# Designing a minibinder against an Ignavibacteria cofactor biosynthesis protein

A tryptophan in a surface loop was the landmark of this site, with a second tryptophan, a proline and a phenylalanine in neighboring loops and charged residues around them. The target was a dinitrogenase iron-molybdenum cofactor biosynthesis domain-containing protein from Ignavibacteria, and the binder was a 93-residue miniprotein. All structures and outcomes here were computed, and none was measured at the bench.

Target sequence: MRRIAITVFHERVAPRLDSADNLILVTVDNGKIKSRELVLLREKDPLRKVDVIFKIKPDLLICGWLTKMCEYKLRHSNIKLIPWVQGNVENILSLCLENTVIEGSYYADKTLSELYSVK

Starting binder: QTAKEKALELLKKYIKELEELKKKVKSDKQKEKIEELIDYANAFIDDVPDFSKLAPPPFFDFDNESGEDAFLKFMKNWIENWFKDMIQIIRKQ

Co-folded model of the target and the binder:
């Protein structure tokens, strides 16, 4: 069972970790999504937002940009970090299940057919 | 111009585009989404980070003079892509 956290703004990955007000926690079992939970990040201080993420204890955190201090804390934890990601959350989740999400990637908002079309 | 000044110019540009889009949409639900996005963009303007304190993607090579310029271009495109996509989503609804 794998826990994936994504900082979000509506249906998209939030542009900044330090200003993100919402996080979605997704539980995956045997490559299938078992649950989605919306978590409010009410703390204004970016380092305090990271402390909340530590309490959530996800296996993977996907976010937009972040400060060097936040990155340092996360990289020195058991949480895998993939920052600098843009795109629709559901499309990103599908790519996460395939282990194809890469740091620094812009995933344009395409339909699933467009993402998987080869022709 | 600094990366901060360029980011502020982009954010102000997108606020103007969002204000114009708000006038054209008829749905109260779409207007509310546009207002939330304008509020988010204004919050960016009030708290634009010092880009030197950001953790850049690992594929930038800061050992040469072009690496910092490449990161600044990446930042500009990253902000632009995010707001363009949000605006496009609103227009398709």
């Amino acid at each position: 069972m794998r826990r994936i956290a994504i900082t979000v703004f509506h249906e998209r990955v939030a542009p900044r970790l330090d200003s993100a007000d919402n996080l979605i926690l997704v539980t995956v079992d045997n490559g299938k999504i078992k649950s989605r939970e919306l978590v409010l990040l009410r703390e204004k201080d970016p380092l305090r937002k990271v402390d909340v993420i530590f309490k959530i204890k996800p296996d993977l955190l996907i976010c937009g940009w972040l400060t060097k201090m936040c990155e340092y804390k996360l990289r020195h934890s058991n949480i895998k970090l993939i920052p600098w990601v843009q795109g629709n959350v559901e499309n990103i989740l599908s790519l996460c299940l395939e282990n194809t999400v890469i740091e620094g990637s812009y995933y344009a908002d395409k339909t699933l057919s467009e993402l998987y079309s080869v022709k | 111009q600094t990366a901060k000044e360029k980011a502020l110019e982009l954010l102000k540009k997108y606020i103007k585009e969002l204000e114009e889009l708000k006038k054209k949409v008829k749905s109260d639900k779409q207007k509310e989404k546009i207002e939330e996005l304008i509020d988010y963009a204004n919050a960016f303007i009030d708290d634009v980070p010092d880009f030197s304190k950001l953790a850049p993607p690992p594929f930038f090579d800061f050992d040469n003079e072009s690496g910092e310029d490449a990161f600044l271009k990446f930042m500009k495109n990253w902000i632009e892509n995010w707001f363009k996509d949000m605006i496009q989503i609103i227009r398709k609804q």

The binder's second and third helices, and the loop between them, faced the target's Phe9, Pro15, Trp65 and Trp84. Every edit below was made in the binder, and each variant was compared with its parent, the best design up to that point.

## 1. Lys53→Gln, Pro57→Tyr and Pro58→Gln

Carrying these three loop edits, the binder was predicted to underperform the parent by a wide margin. In the parent, Lys53 shared a backbone hydrogen bond with the target's Lys68, while Pro57 and Pro58 rested on the target's Trp84 and Glu103. The variant could not be placed reliably. Removing adjacent prolines may have loosened the loop, but no single edit could be blamed.

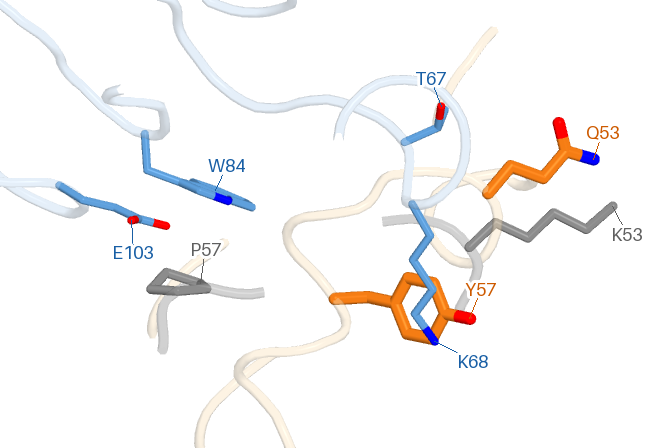
Lys53→Gln and Pro57→Tyr overlaid on the parent's pose near the target's Lys68, Trp84 and Glu103, with old side chains gray, new ones orange and target residues blue. In every panel, a dashed line is a polar contact in that particular model; the text goes by what most predictions agree on, which may be fewer bonds.

## 2. Pro57→Tyr and Ile79→Ser

One would expect this variant to bind far more weakly than the parent. Pro57 had lain against the target's Trp84, and Ile79, in the third helix, against the target's Trp65. No dependable pose emerged. A bulky ring in the loop and a small polar group in place of a hydrophobic contact were both plausible liabilities.

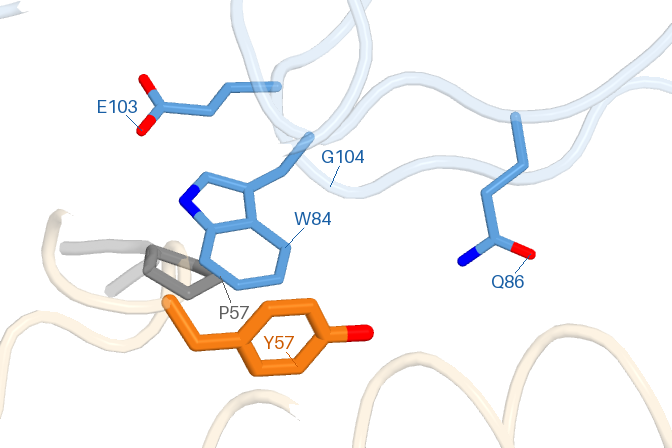
Pro57→Tyr beside the target's Trp84, Gln86, Glu103 and Gly104.

## 3. Tyr40→Asp and Leu54→Ala

This variant was predicted to be affinity-lowering. Tyr40, in the second helix, had covered the target's Phe9 and Pro15 and hydrogen-bonded to its Ser19, while Leu54 in the loop had met the target's Trp65. The variant's placement was uncertain. Both edits removed nonpolar surface, and a short, charged aspartate probably made a poor substitute for the ring.

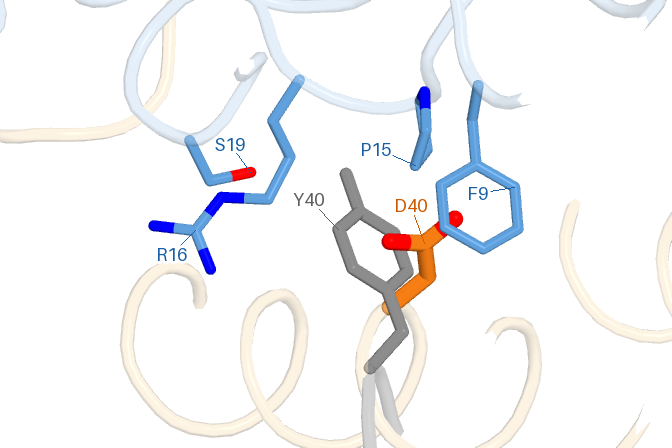
Tyr40→Asp overlaid on the parent's pose, with the target's Phe9, Pro15, Arg16 and Ser19.

## 4. Phe44→Lys and Ile89→Arg

Set against the parent, this variant's predicted binding was judged much worse. Phe44, in the second helix, had nestled among the target's Pro15, Arg16 and Trp65, whereas Ile89, in the third, only grazed the target's Glu11, Arg12 and Asp109. No convincing complex formed in the prediction. Each edit put a positive charge near a target arginine, and lysine probably also suited the hydrophobic patch poorly.

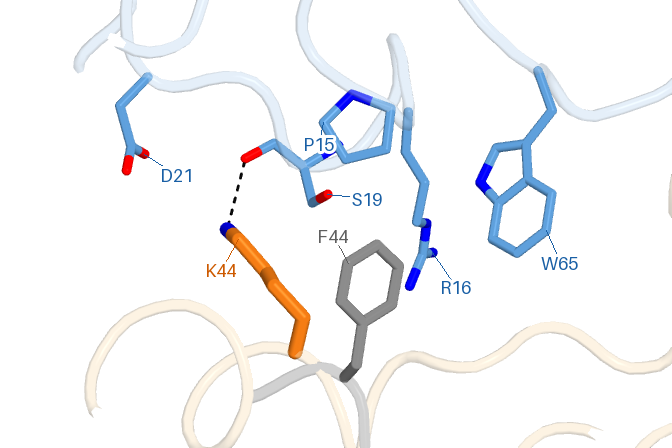
Phe44→Lys among the target's Pro15, Arg16, Ser19, Asp21 and Trp65.

## 5. Lys53→Gln and Pro57→Trp

The predicted binding outlook for this pair was negative. Gln53 kept the backbone bond to the target's Lys68, and Trp57 still met the target's Trp84. The pose shifted, however: the binder's Met75 and Trp78 left that tryptophan, and its Trp82 lost a hydrogen bond to the backbone of the target's Val13. The larger ring at position 57 may have displaced the third helix.

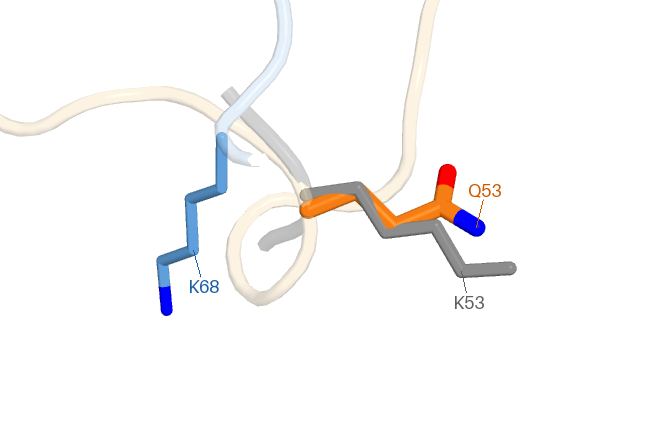
Lys53→Gln next to the target's Lys68.

## 6. Pro57→Asn and Met75→Phe

With these edits the binder roughly matched the parent in predicted binding, and they were not kept. Asn57 stayed on the target's Trp84, suggesting that a compact residue could stand in for proline. Met75, in the third helix, had touched the target's Trp65 and Trp84, but Phe75 made no lasting contact. The binder's Phe74 reached Trp65 and its Pro56 backbone bonded to Trp84, perhaps offsetting losses that included the salt bridge from the binder's Asp47 to the target's Arg16.

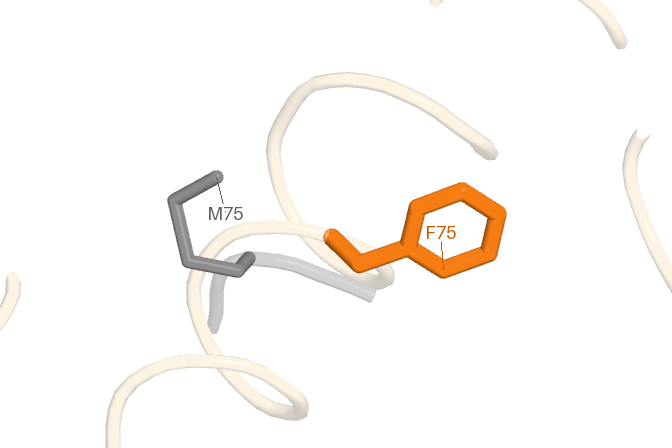
Met75→Phe with the parent overlaid on the new pose, and no target residue near enough to draw.

## 7. Lys33→Arg, Phe44→Met and Leu54→Gln

One would expect this variant to bind more tightly than the parent. In the second helix, Arg33 preserved the salt bridge to the target's Glu11 and also lay against its His10, as arginine's broad, flat tip allows. Met44 kept hydrophobic contact with the target's Pro15 and Trp65, though not Arg16. Gln54 merely brushed the target's Trp65 through Lys68, where leucine had packed against the tryptophan. The gain could not be assigned to one edit, and all three were carried forward in the new parent.

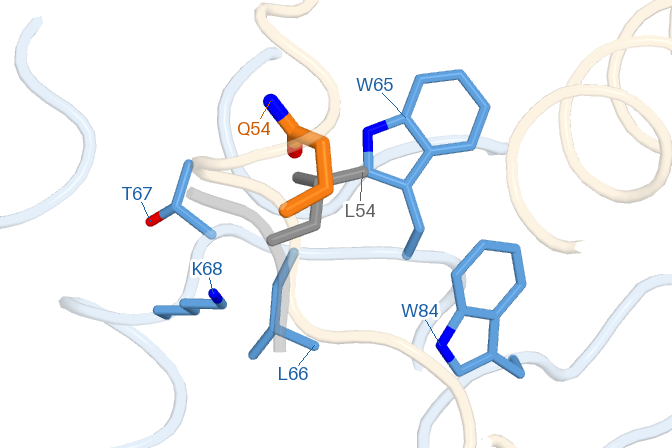
Leu54→Gln alongside the target's Trp65, Leu66, Thr67, Lys68 and Trp84.

## 8. Lys53→Gln and Phe74→Leu

This variant was predicted to be about affinity-preserving, and the parent stayed. The bond from position 53 to the target's Lys68 survived, as suited an interaction between backbones. In the third helix, Leu74 gave up phenylalanine's contact with the target's Trp84 and only skimmed its Tyr106. That aromatic contact appeared dispensable.

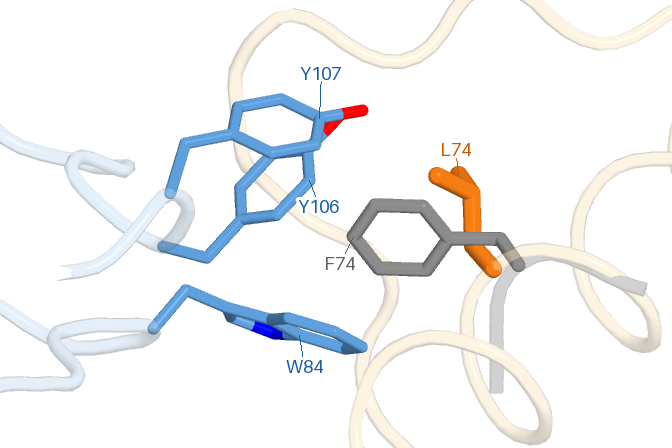
Phe74→Leu near the target's Trp84, Tyr106 and Tyr107.

## 9. Met75→Leu, Trp78→Phe and Trp82→Tyr

Predicted binding for this set of third-helix edits was judged far worse than the parent's. Leu75 held the target's Trp65 but lost Trp84. Trp78 had spanned the target's Gly64, Trp65 and Trp84 through Gln86, whereas Phe78 reached only Gln86. Trp82 had sat on the target's Phe9, Pro15 and Gln86 and bonded to its Val13 backbone, but Tyr82 turned to the target's Arg12 and Tyr106. The pose moved, and the combined changes seemed to have unseated the helix.

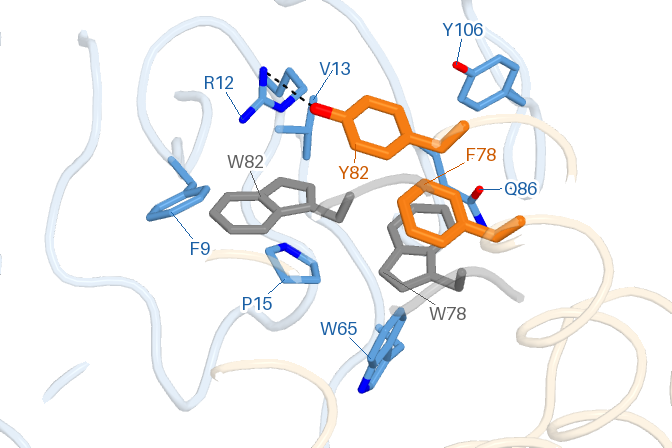
Trp78→Phe and Trp82→Tyr amid the target's Phe9, Arg12, Pro15, Trp65, Gln86 and Tyr106.

## 10. Trp78→Ile and Trp82→Ser

The predicted outlook here was strongly negative. The binder's two tryptophans had together covered the target from Phe9 and Pro15 across to Trp65 and Trp84, and without them no reliable pose was found. Isoleucine and serine probably left too much of that surface unfilled, and serine could hardly reach the target's Val13 backbone.

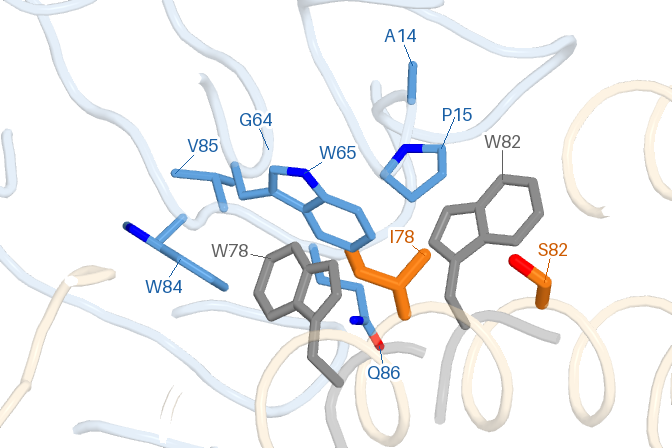
Trp78→Ile and Trp82→Ser overlaid on the parent's pose, with the target's Pro15, Trp65, Trp84 and Gln86.

## 11. Lys53→Arg and Pro58→Ser

Bearing these loop edits, the binder was predicted to outperform the parent by a wide margin. Arg53 retained the backbone bond to the target's Lys68. Pro58 had no persistent contact in this parent, but Ser58 hydrogen-bonded to the target's Glu103 through both backbone and side chain. Serine offers a hydroxyl and a backbone NH, both absent from proline, which was a plausible source of the gain, although the edits were not separated. The binder's Tyr40 and Ala43 also gained contact with the target's Arg16, while its Trp82 lost the bond to the target's Val13. This variant became the parent.

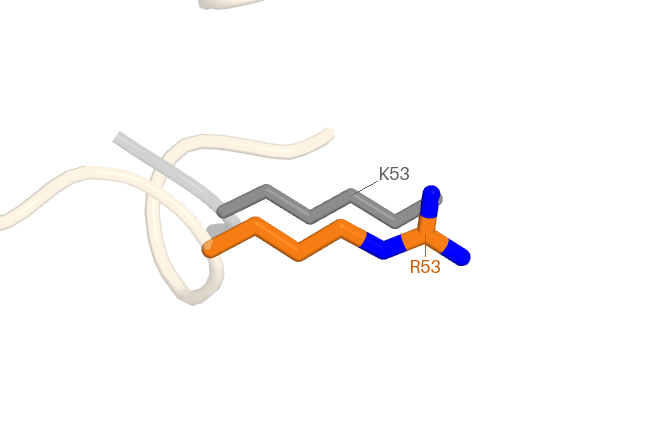
Lys53→Arg, with no target residue close enough to be shown.

## 12. Ser52→Glu and Met75→Ile

One would expect much weaker binding from this variant than from the parent. Glu52 kept the loop's backbone bond to the target's Lys68, and Ile75 still touched the target's Trp65 and Trp84. Only the binder's Ile89 lost a contact, with the target's Arg12. The contacts did not explain so large a drop.

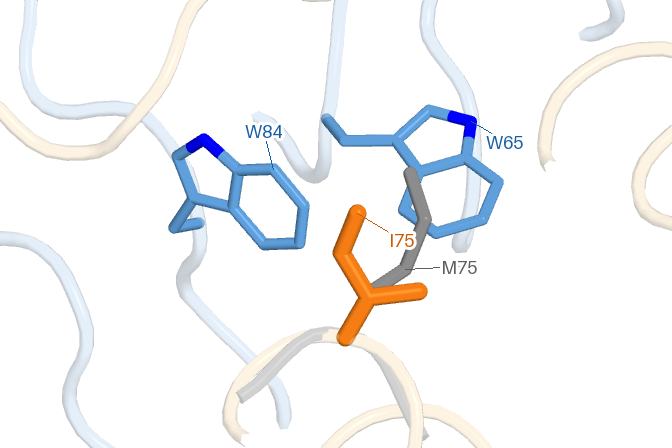
Met75→Ile beside the target's Trp65 and Trp84.

## 13. Tyr40→Asp, Asn81→Pro and Trp82→Tyr

This variant was predicted to be strongly affinity-lowering. In the parent, Tyr40 and Trp82 shared the target's Phe9 and Pro15, and Asn81, in the third helix, leaned on the target's Tyr106. The variant had no trustworthy pose. It reduced aromatic cover from both helices and put proline, which cannot donate a helical hydrogen bond, inside one of them. Any of these changes could have contributed.

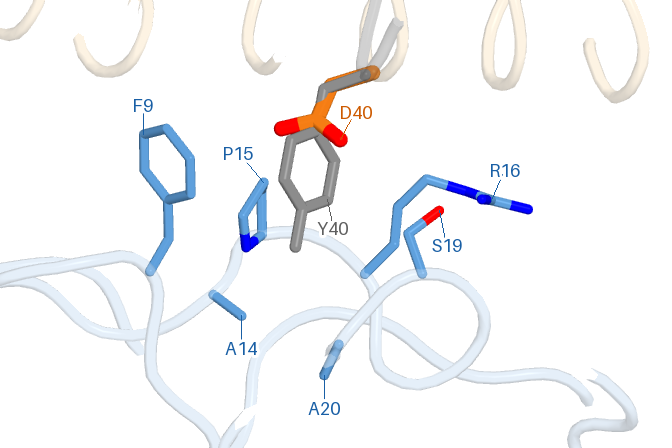
Tyr40→Asp overlaid on the parent's pose near the target's Phe9, Pro15, Arg16 and Ser19.

## 14. Asp47→Leu and Gln54→Thr

Compared with the parent, this variant's modelled binding was judged much worse. Asp47, in the second helix, had formed a salt bridge with the target's Arg16 and a hydrogen bond with its Trp65. Leu47 kept only nonpolar contact with the tryptophan, and the binder's Tyr40 and Met44 also lost Arg16. Thr54 packed against the target's Trp65 and Trp84, more closely than glutamine had. Disengaging Arg16 so fully may have been costly, although variant 6 had lost the salt bridge without a net penalty.

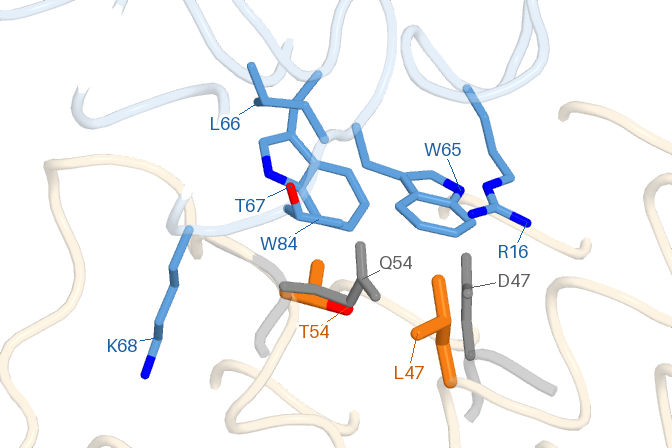
Gln54→Thr and Asp47→Leu around the target's Arg16, Trp65, Lys68 and Trp84.

## 15. Glu36→Lys and Trp78→Phe

The predicted binding outlook for these edits was positive. In the second helix, Lys36 stayed on the target's Phe9 and exchanged a hydrogen bond to its His10 for one to its Ser19 backbone and a salt bridge with its Asp21. The charge reversal thus appeared to suit a nearby acid. Phe78 lost the hydrogen bonds made at that position but still covered the target's Pro15, Trp65, Trp84 and Gln86, and the binder's Trp82 regained its bond to the target's Val13. Phenylalanine was therefore workable here, unlike in the setting of variant 9. Both edits passed into the new parent, their separate effects unknown.

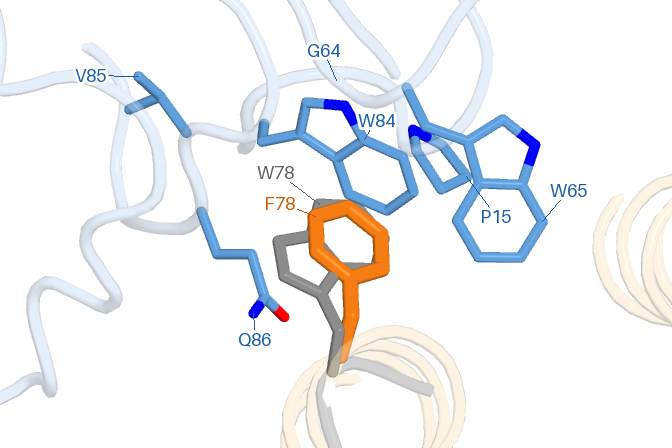
Trp78→Phe among the target's Pro15, Trp65, Trp84 and Gln86.

## 16. Gln54→Leu, Asn81→Pro and Trp82→Tyr

With these edits the binder was predicted to fall far short of the parent. Leu54 restored packing on the target's Trp65, and Pro81 still met the target's Tyr106. Tyr82 touched the target's Arg12 and Pro15 but lost its Phe9, Val13 and Gln86. The binder's Phe71 and Met75 also left the target's Trp84, suggesting a disturbance along the third helix.

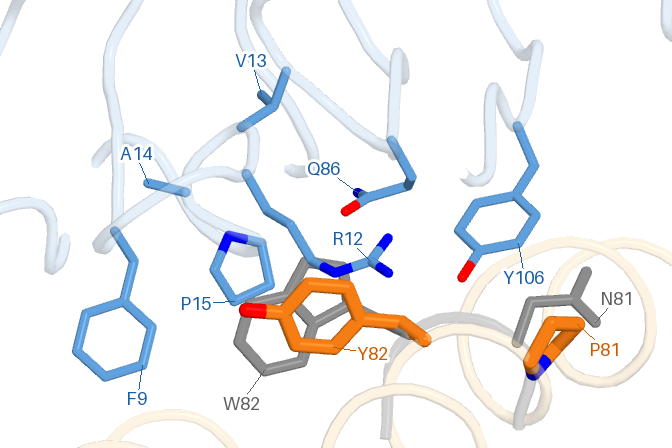
Trp82→Tyr and Asn81→Pro near the target's Phe9, Arg12, Val13, Pro15, Gln86 and Tyr106.

## 17. Thr2→Ser and Asn81→Pro

One would expect this variant to bind far more weakly than the parent. Position 2, near the binder's N terminus, made no sustained contact with either side chain, so the proline was the likelier cause. Pro81 remained on the target's Tyr106, but the pose shifted, the binder's Ser52 lost the target's Lys68, and its Ala55 lost packing on the target's Leu66 and Glu71. A distorted helix could have produced such distant effects.

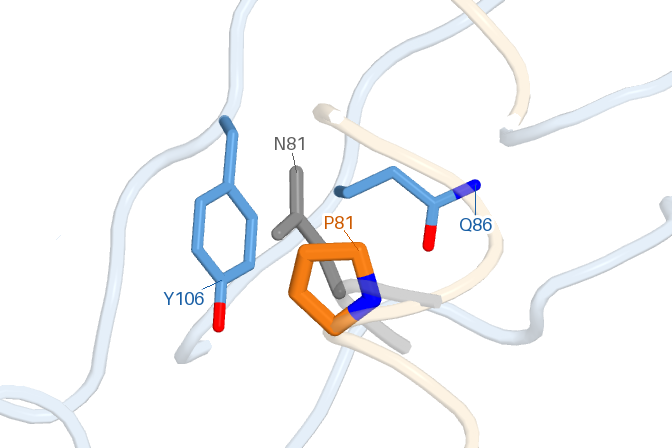
Asn81→Pro beside the target's Gln86 and Tyr106.

## 18. Glu17→Lys, Asn81→Pro and Trp82→Tyr

This variant was predicted to lower affinity sharply. Position 17, in the first helix, had no stable target contact before or after. Pro81 left the target's Tyr106 and only brushed its Gln86, while Tyr82 kept the target's Pro15 and Gln86 but lost Phe9 and Val13. The binder's Ala55 and Ser58 backbones also lost bonds to the target's Trp84 and Glu103. Helix distortion again seemed plausible, possibly compounded by the smaller ring.

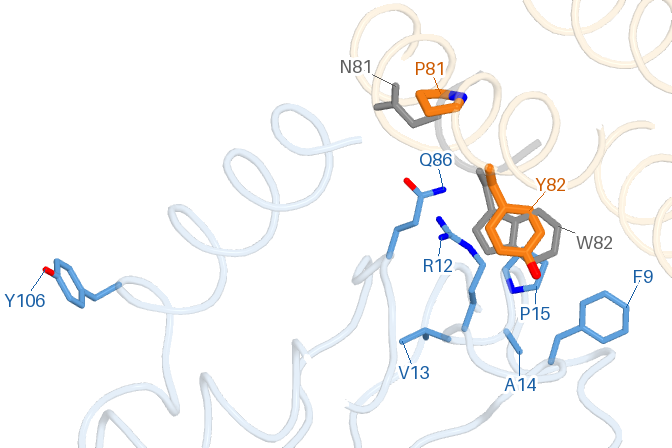
Trp82→Tyr and Asn81→Pro with the target's Phe9, Val13, Pro15, Gln86 and Tyr106.

## The resulting design

Variant 15 was the best overall, with a confidently modelled interface and far better predicted binding than the start. It carried Lys33→Arg, Glu36→Lys, Phe44→Met, Lys53→Arg, Leu54→Gln, Pro58→Ser and Trp78→Phe.

Final binder: QTAKEKALELLKKYIKELEELKKKVKSDKQKERIEKLIDYANAMIDDVPDFSRQAPPSFFDFDNESGEDAFLKFMKNFIENWFKDMIQIIRKQ

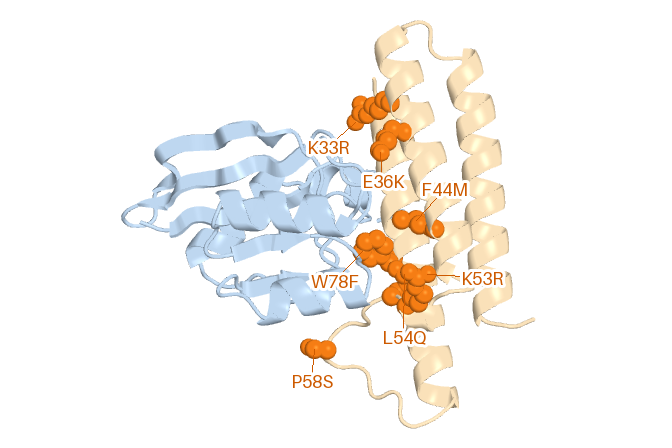
The whole final complex, with the target pale blue, the binder pale orange and side chains that differ from the start as orange spheres.

## What the predictions favored on this target

The predictions favored a hydrophobic core over the target's Phe9, Pro15, Trp65 and Trp84. The binder supplied it with Tyr40 and Trp82, phenylalanine or methionine at 44, tryptophan or phenylalanine at 78, and Met75 and Ile79. Every variant that replaced Tyr40 or Trp82 fared worse, though always with other edits present.

Around that core, the favored design matched charges: the binder's Arg33, Lys36, Asp47 and Asp85 paired with the target's Glu11, Asp21, Arg16 and Arg12, respectively. Its loop gripped the target's Leu66 and Lys68 through backbone bonds, with a compact residue at 57 and a hydrogen-bond donor at 58 for the target's Glu103. The largest predicted gain came with Arg53 and Ser58 together.

The predictions argued most clearly against proline at binder position 81. Less directly, since edits came in groups, they disfavored large rings at 57, aspartate at 40, lysine at 44, leucine at 47, leucine or isoleucine at 75, serine at 79, and smaller side chains in place of Trp82.